Designing a minibinder for a Rotaria alcohol dehydrogenase-like N-terminal domain-containing protein

Target sequence: MPHAEKAHSVSGVRSVFNGIGSQTMFAAQTGFIPDLTAGEILVKVRLASICMSDVHTITGQRIEPTPSVLGHEAIVEVVTHRRPESDLAVGDRLTFSVADSCGQCEFCLTGLNQKCVKLFKYGHAKLNDGSGYNGCYATHIILRRGTHVVKNT

Starting binder sequence: QELSASELLAALRKALDPDGKSIAANIFSSPNIPPEERIVIMMQFLELLGRGDDEGLDALLDEVAEKYGVDDEDFRAMVEFFRAARRQ

The predicted pose of the binder on its target:
Amino acid sequence: MPHAEKAHSVSGVRSVFNGIGSQTMFAAQTGFIPDLTAGEILVKVRLASICMSDVHTITGQRIEPTPSVLGHEAIVEVVTHRRPESDLAVGDRLTFSVADSCGQCEFCLTGLNQKCVKLFKYGHAKLNDGSGYNGCYATHIILRRGTHVVKNT
Amino acid sequence: QELSASELLAALRKALDPDGKSIAANIFSSPNIPPEERIVIMMQFLELLGRGDDEGLDALLDEVAEKYGVDDEDFRAMVEFFRAARRQ
Repeated sequence: MPHAEKAHSVSGVRSVFNGIGSQTMFAAQTGFIPDLTAGEILVKVRLASICMSDVHTITGQRIEPTPSVLGHEAIVEVVTHRRPESDLAVGDRLTFSVADSCGQCEFCLTGLNQKCVKLFKYGHAKLNDGSGYNGCYATHIILRRGTHVVKNT
Repeated sequence: QELSASELLAALRKALDPDGKSIAANIFSSPNIPPEERIVIMMQFLELLGRGDDEGLDALLDEVAEKYGVDDEDFRAMVEFFRAARRQ
């Protein structure tokens, strides 16, 4: 599939949260989107919500990793993907679970995915965690292979 | 079960704001604002809000409304919502 070459040429902007003590609490970071690993989905953000937890983060009432990309809820659109068993297509609009679970720990295997020992949450992760496209306050997100998505038409 | 795109977006907005504690829509999603510029405007808004710079917030919202023709009523409602949330 030629979409890997197109993904390589795609650039995005992330709103990087540096913390309330920084001279610039938010800084824009422009860069090329990295190649996807197996099971990942590159999406562009169509609509992102601003939640009370984000307000509490920017006022210091809630502690989040820094630097990071905030935002954990969005309507997104598929740019390309590496989920060959899925029915995803370029242009599909999605929602997705805020949490990505490993699918392999004792909690995941017993249906308690919210307790996953390797639980990852969009909008709550360090910039250097995985792809770095981890939050909704950005032009793009890279959804991880274990992330449950719901397709809109 | 087939839902229209409009019905899916409504269900998604309900799921994104189940308690009515967040603004479901990114009001900077106006088609008049380029995507990269929306990110910059959102960053400016969040920084001013977090630092308590109400004069800066008013100036930013006026500038965005004037430049892009965004609905001023929705901006004002959003500002008042987040100002109230900040005081909690």

Every structure and binding outcome described here is a computer prediction, not a measurement.

1. The starting binder is the first template, meaning the best design so far. What happens when its loop residue Ser29 is mutated, as Ser29Glu? Result: The mutation is computed to be neutral. Serine only grazes the target's Arg46 and Leu47, whereas the longer, negatively charged glutamate lies against Arg46 and forms a salt bridge with it. The pairing may earn little because exposed charges are already well served by water. The template is unchanged.

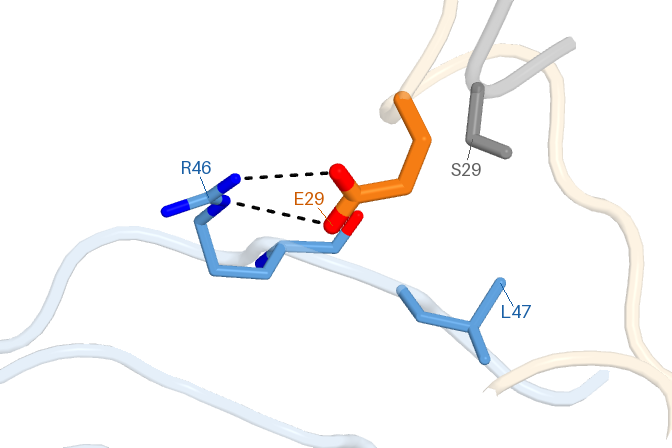
Ser29Glu beside target Arg46 and Leu47, with the old side chain in gray, the new one in orange and the target's residues in blue. Dashes in these pictures mark polar contacts in a single prediction; a bond that most other predictions lack is treated as absent in the text.

2. How does Met42Arg, in the binder's second helix, fare? Result: This mutant is computed to be unfavorable. Methionine rests against the target's Tyr137, but with arginine there the binder has no reliably predicted placement. A charge may be hard to accommodate at this spot in this template, though there are no dependable contacts to test that idea. Met42 stays.

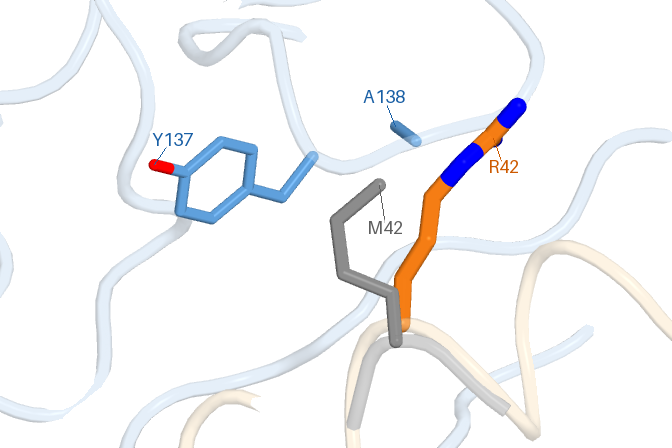
Met42Arg near target Tyr137 and Ala138, with the mutant laid onto the earlier design's pose.

3. What comes of combining Ala5Asp, in the binder's first helix, with Ile23Tyr, in a loop? Result: Together they are computed to be favorable. Ala5 has no consistent partner, while Asp5 sits against the target's Arg46 and Leu47 and forms salt bridges with Arg46 and Arg93. Nearby, binder Leu3 gains a backbone hydrogen bond to Arg93, and binder Leu8 settles against target Ile75 and Arg93. Position 23 trades a light touch on target Ser49 and Ile50 for one on Cys51. An acid between arginines is an appealing explanation, but this mutant cannot divide the credit. Both mutations enter the template.

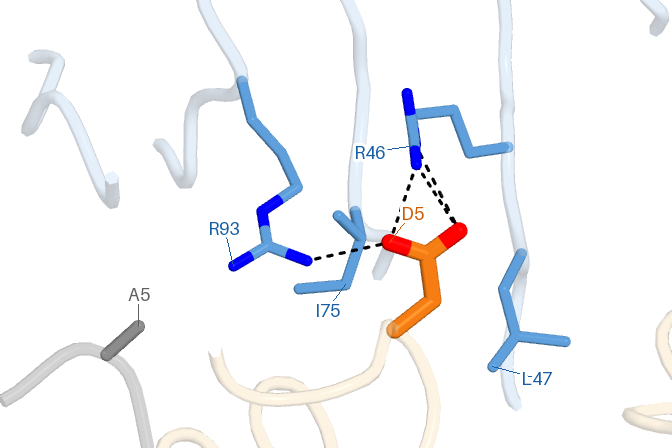
Ala5Asp among target Arg46, Leu47, Ile75 and Arg93, with the old binder laid onto the new pose.

4. What is the effect of Glu2Gln, in the loop at the binder's N terminus? Result: The computed effect is negligible. Glutamine gives up glutamate's salt bridge with target Arg93 but still lies against that residue and Thr153. Binder Asn26 gains contact with target Leu47, while binder Leu8 and Leu9 lose target Arg93 and Glu73, respectively. The charge at position 2 seems dispensable, perhaps because Asp5 also pairs with Arg93. The template keeps Glu2.

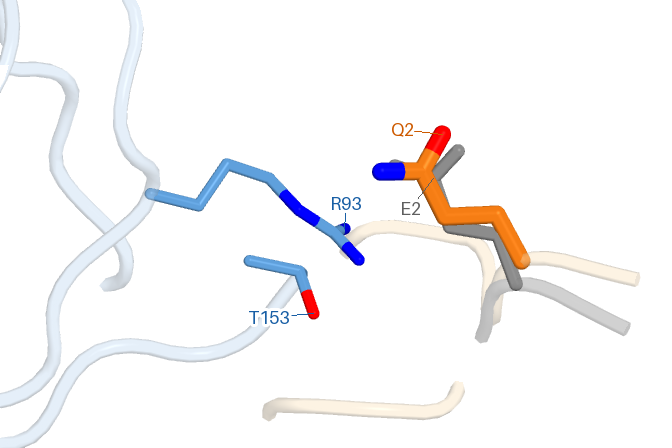
Glu2Gln next to target Arg93 and Thr153.

5. How does the binder respond to Glu2Ser together with Met43Ile, in its second helix? Result: The pair is computed to be neutral. Ser2 loses the salt bridge to target Arg93 and only brushes Thr153. Ile43 covers the same target patch as methionine, made of Ser15, Phe26, Ala27 and Ala28, which suggests that either nonpolar side chain can serve. Binder Arg51 loses its hold on target Ser22 and Met25, and binder Leu9 again leaves Glu73, with no evident net cost. Neither mutation is kept.

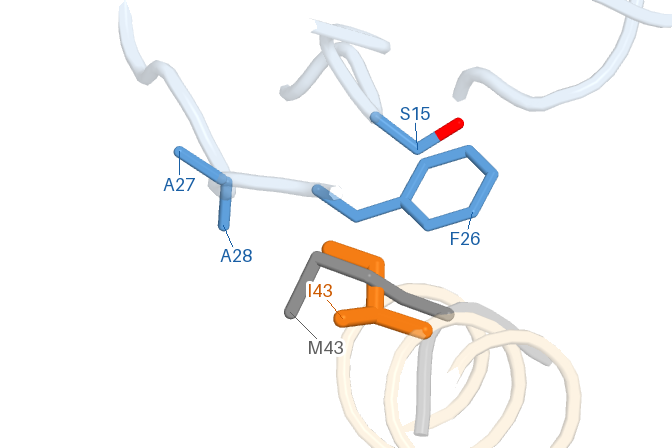
Met43Ile with target Ser15, Phe26, Ala27 and Ala28.

6. What does Tyr23Trp do in the binder's loop? Result: It is computed to make little difference. Tyrosine skims target Cys51 and tryptophan skims Ile50, while binder Leu9 loses contact with target Glu73. Neither ring packs closely against the target, so the larger one probably has little extra surface to bury. Tyr23 remains.

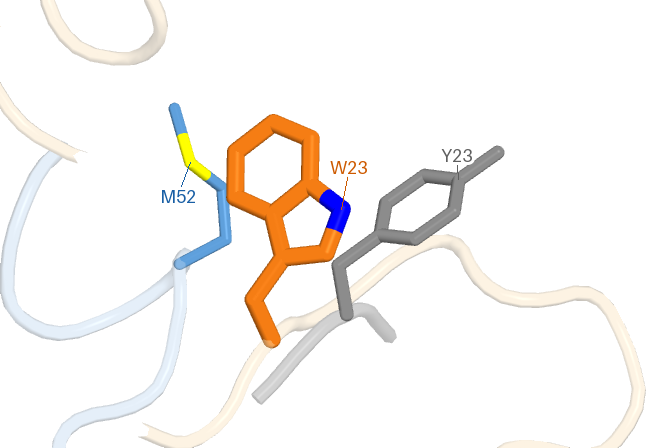
Tyr23Trp near target Met52.

7. How does Leu46Met, in the binder's second helix, compare with the template? Result: The two are computed to be about equal. Leucine sits in a hydrophobic cluster of target Phe26, Ile50, Ile58 and Tyr137. Methionine keeps most of these partners, exchanging Tyr137 for Asp54, and a few peripheral contacts shift. Its flexible, nonpolar chain appears to fill the space about as well. The template retains Leu46.

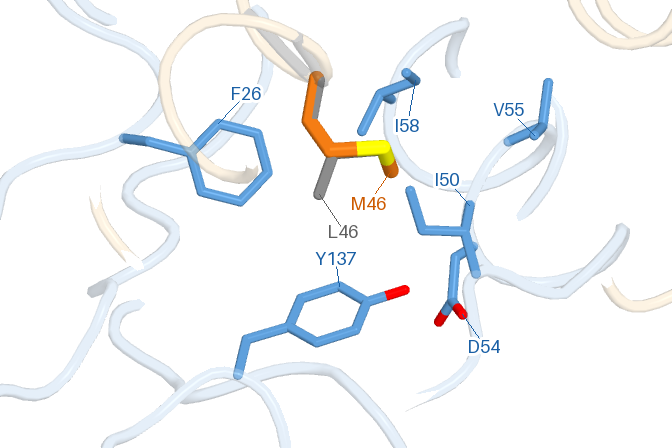
Leu46Met among target Phe26, Ile50, Asp54, Val55, Ile58 and Tyr137.

8. What follows from Glu36Arg, in the binder's second helix, plus Arg86Tyr, in its fourth? Result: This mutant is computed to be strongly unfavorable. The binder adopts a different pose. Glu36 lightly touches target Thr139, whereas Arg36 ends up grazing Asn152. Arg86 rests on target Thr59, but Tyr86 finds no lasting partner. The charge reversal, the replacement of a flexible arginine by a rigid ring, or both could be responsible, and these modest contacts do not explain so large a loss. Both mutations are discarded.

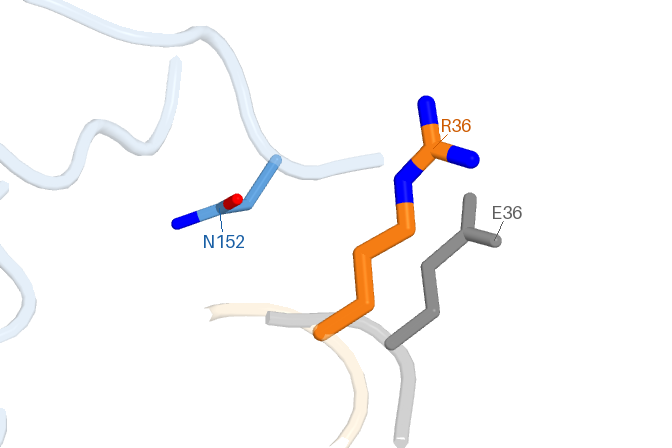
Glu36Arg near target Asn152, with the old binder laid onto the new pose.

9. What is the outcome of Ile39Val, in the binder's second helix? Result: The change is computed to be favorable. In the template, isoleucine contacts target Ser15 and Ala138. Valine, though one carbon smaller, keeps these and adds Val13 and Thr139. A shorter side chain plausibly lets the helix nestle closer to this surface. Val39 joins the template.

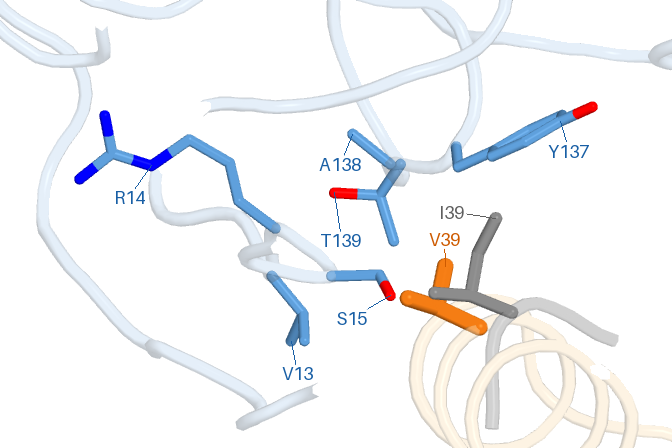
Ile39Val among target Val13, Arg14, Ser15, Tyr137, Ala138 and Thr139.

10. What about Val40Ile, at the next position in that helix? Result: No real change is computed. Both side chains make only glancing contact with target Ala28. Position 40 seems to lie at the rim of the interface, where an added carbon neither fills a gap nor collides with anything. Val40 stays.

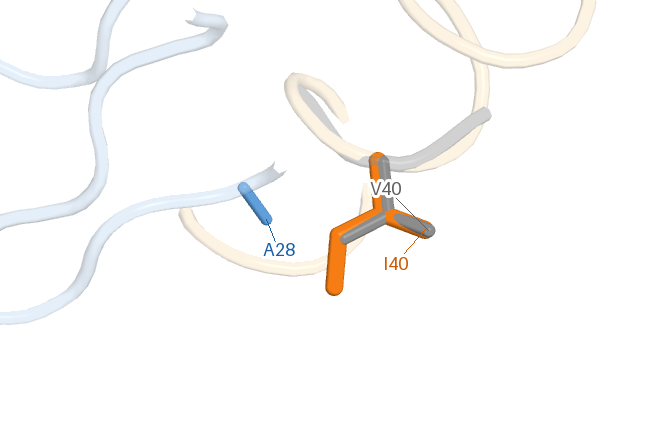
Val40Ile beside target Ala28.

11. How does Leu46Ile, in the binder's second helix, turn out? Result: The mutation is computed to be unfavorable. Isoleucine reaches the same target residues as leucine, namely Phe26, Ile50, Ile58 and Tyr137, but its neighbors suffer. Binder Glu47 loses its hydrogen bonds to the backbone of target Met25 and Phe26, and binder Leu49 comes off target Ile58. Unlike leucine and the tolerated methionine, isoleucine branches right next to the backbone, which may nudge this part of the helix out of place. Leu46 is retained.

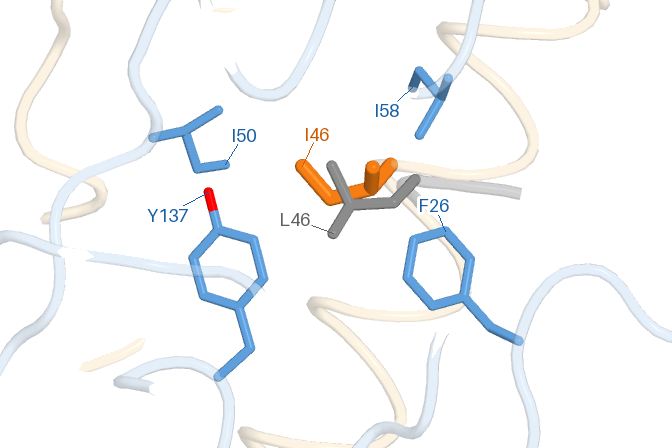
Leu46Ile among target Phe26, Ile50, Ile58 and Tyr137.

12. What does Asp5Leu, in the binder's first helix, do? Result: Leucine here is computed to be unfavorable. Aspartate's salt bridges with target Arg46 and Arg93 vanish, as does its contact with Leu47, and leucine makes no stable contact in their place. Binder Leu3 also loses its backbone hydrogen bond to Arg93, and binder Leu8 parts from target Arg93 and Asn152. This single mutation supports the inference that the acid anchors the binder's N-terminal end, a job for which a similarly shaped hydrocarbon lacks the charge. The template keeps Asp5.

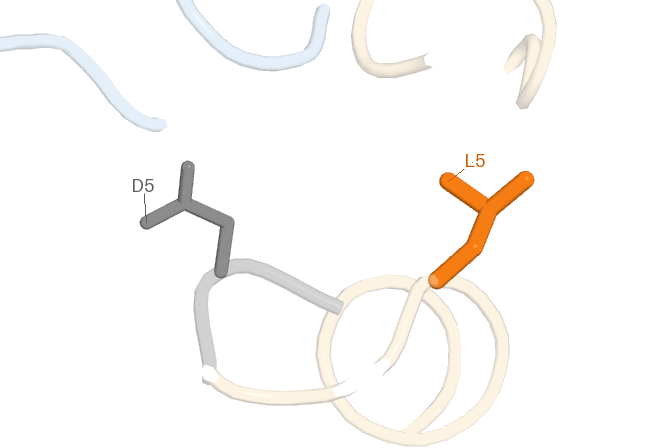
Asp5Leu, with the old binder laid onto the new pose and no target residues drawn.

13. How does the binder's loop take Phe28Trp? Result: The mutant is computed to be on a par with the template. Phenylalanine just reaches target Ile50, and tryptophan just reaches Leu47. Binder Phe82 gains contact with target Met52, while the backbone hydrogen bond between binder Tyr23 and target Ile50 disappears. The gain and loss may offset each other. Phe28 remains.

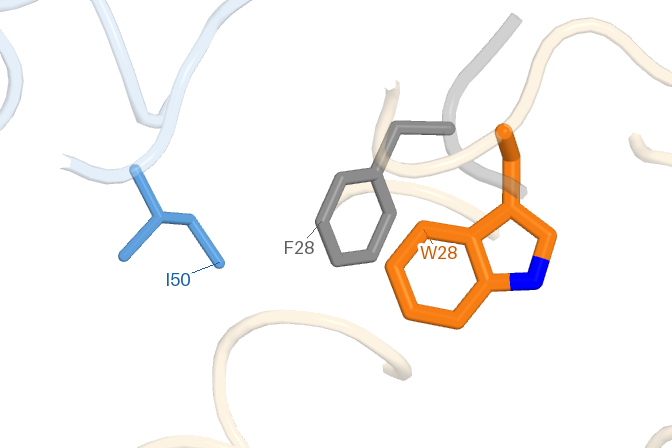
Phe28Trp near target Ile50.

14. What does Met42Arg, in the binder's second helix, do in the current template? Result: This time it is computed to be favorable. Arginine keeps methionine's contact with target Tyr137 and extends to Ile50, so its long chain seems to act as a packing surface. Binder Arg13 gains a salt bridge with target Glu73, binder Ala24 meets target Cys51, and the backbone hydrogen bond of binder Tyr23 moves from target Ile50 to Met52. Binder Val39 loses target Val13. Since mutant 2, the template has acquired Asp5, Tyr23 and Val39, which may steady the pose or make room for arginine, though no mutant shows which matters. Arg42 is carried forward.

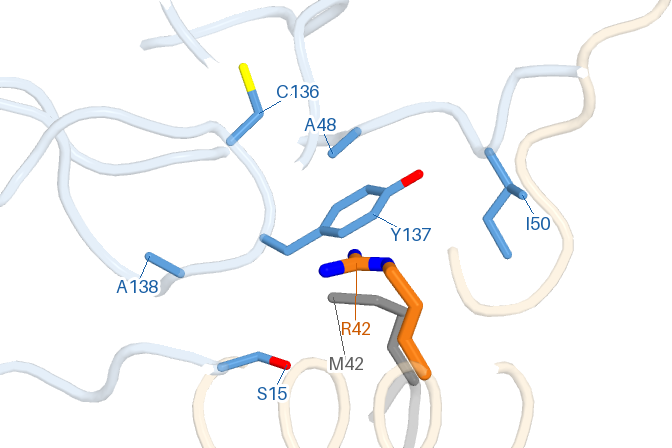
Met42Arg among target Ser15, Ala48, Ile50, Cys136, Tyr137 and Ala138.

15. What is the effect of Glu2Pro, in the binder's N-terminal loop? Result: Proline is computed to be neutral. The salt bridge with target Arg93 and the packing against Thr153 both dwindle to faint contact. As with glutamine and serine, the loss appears affordable at this end of the chain. Glu2 stays.

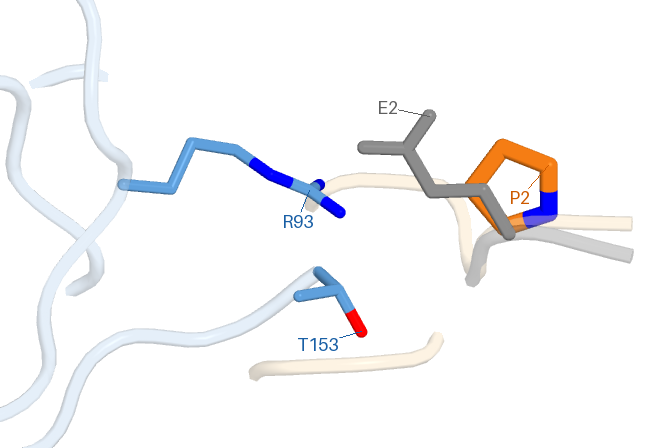
Glu2Pro next to target Arg93 and Thr153.

The best design carries Ala5Asp, Ile23Tyr, Ile39Val and Met42Arg. It is computed to be far more favorable than the starting binder, and its interface is predicted with confidence.

Final binder sequence: QELSDSELLAALRKALDPDGKSYAANIFSSPNIPPEERVVIRMQFLELLGRGDDEGLDALLDEVAEKYGVDDEDFRAMVEFFRAARRQ

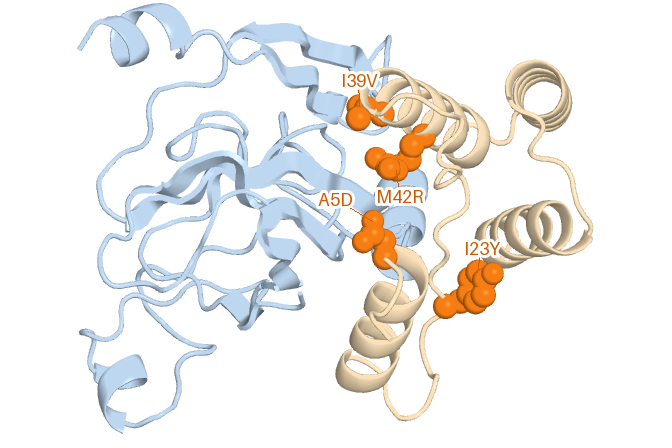
The whole final complex, with the target in pale blue, the binder in pale orange and the side chains that differ from the start as orange spheres.

For this target, the predictions favor a hydrophobic center with polar anchors around it. The binder's second helix supplies the center: leucine or methionine at 46 against target Phe26, Ile50 and Ile58, a nonpolar residue at 43 over target Phe26 to Ala28, and a compact valine at 39 against target Ser15, Ala138 and Thr139. Arginine at 42 is favored over target Ile50 and Tyr137, but only with the other retained mutations in place among the backgrounds tried. Binder Phe45, Leu49, Phe81 and Phe82, which were not varied, extend the nonpolar cover across target Ile50, Met52, Val55 and Ile58.

Among the anchors, the best supported is aspartate at binder position 5, facing target Arg46 and Arg93. The modelled interface also pairs binder Arg13 with target Glu73, uses binder Glu47 and Arg51 to grip the target backbone between Ser22 and Phe26, and joins the backbone of binder Tyr23 and Ala25 to that of target Met52 and Ile50. The predictions argue against isoleucine at 46, leucine at 5, and Glu36Arg combined with Arg86Tyr. They show little to gain from larger side chains at 23, 28 or 40, or from a salt bridge at 2 or 29.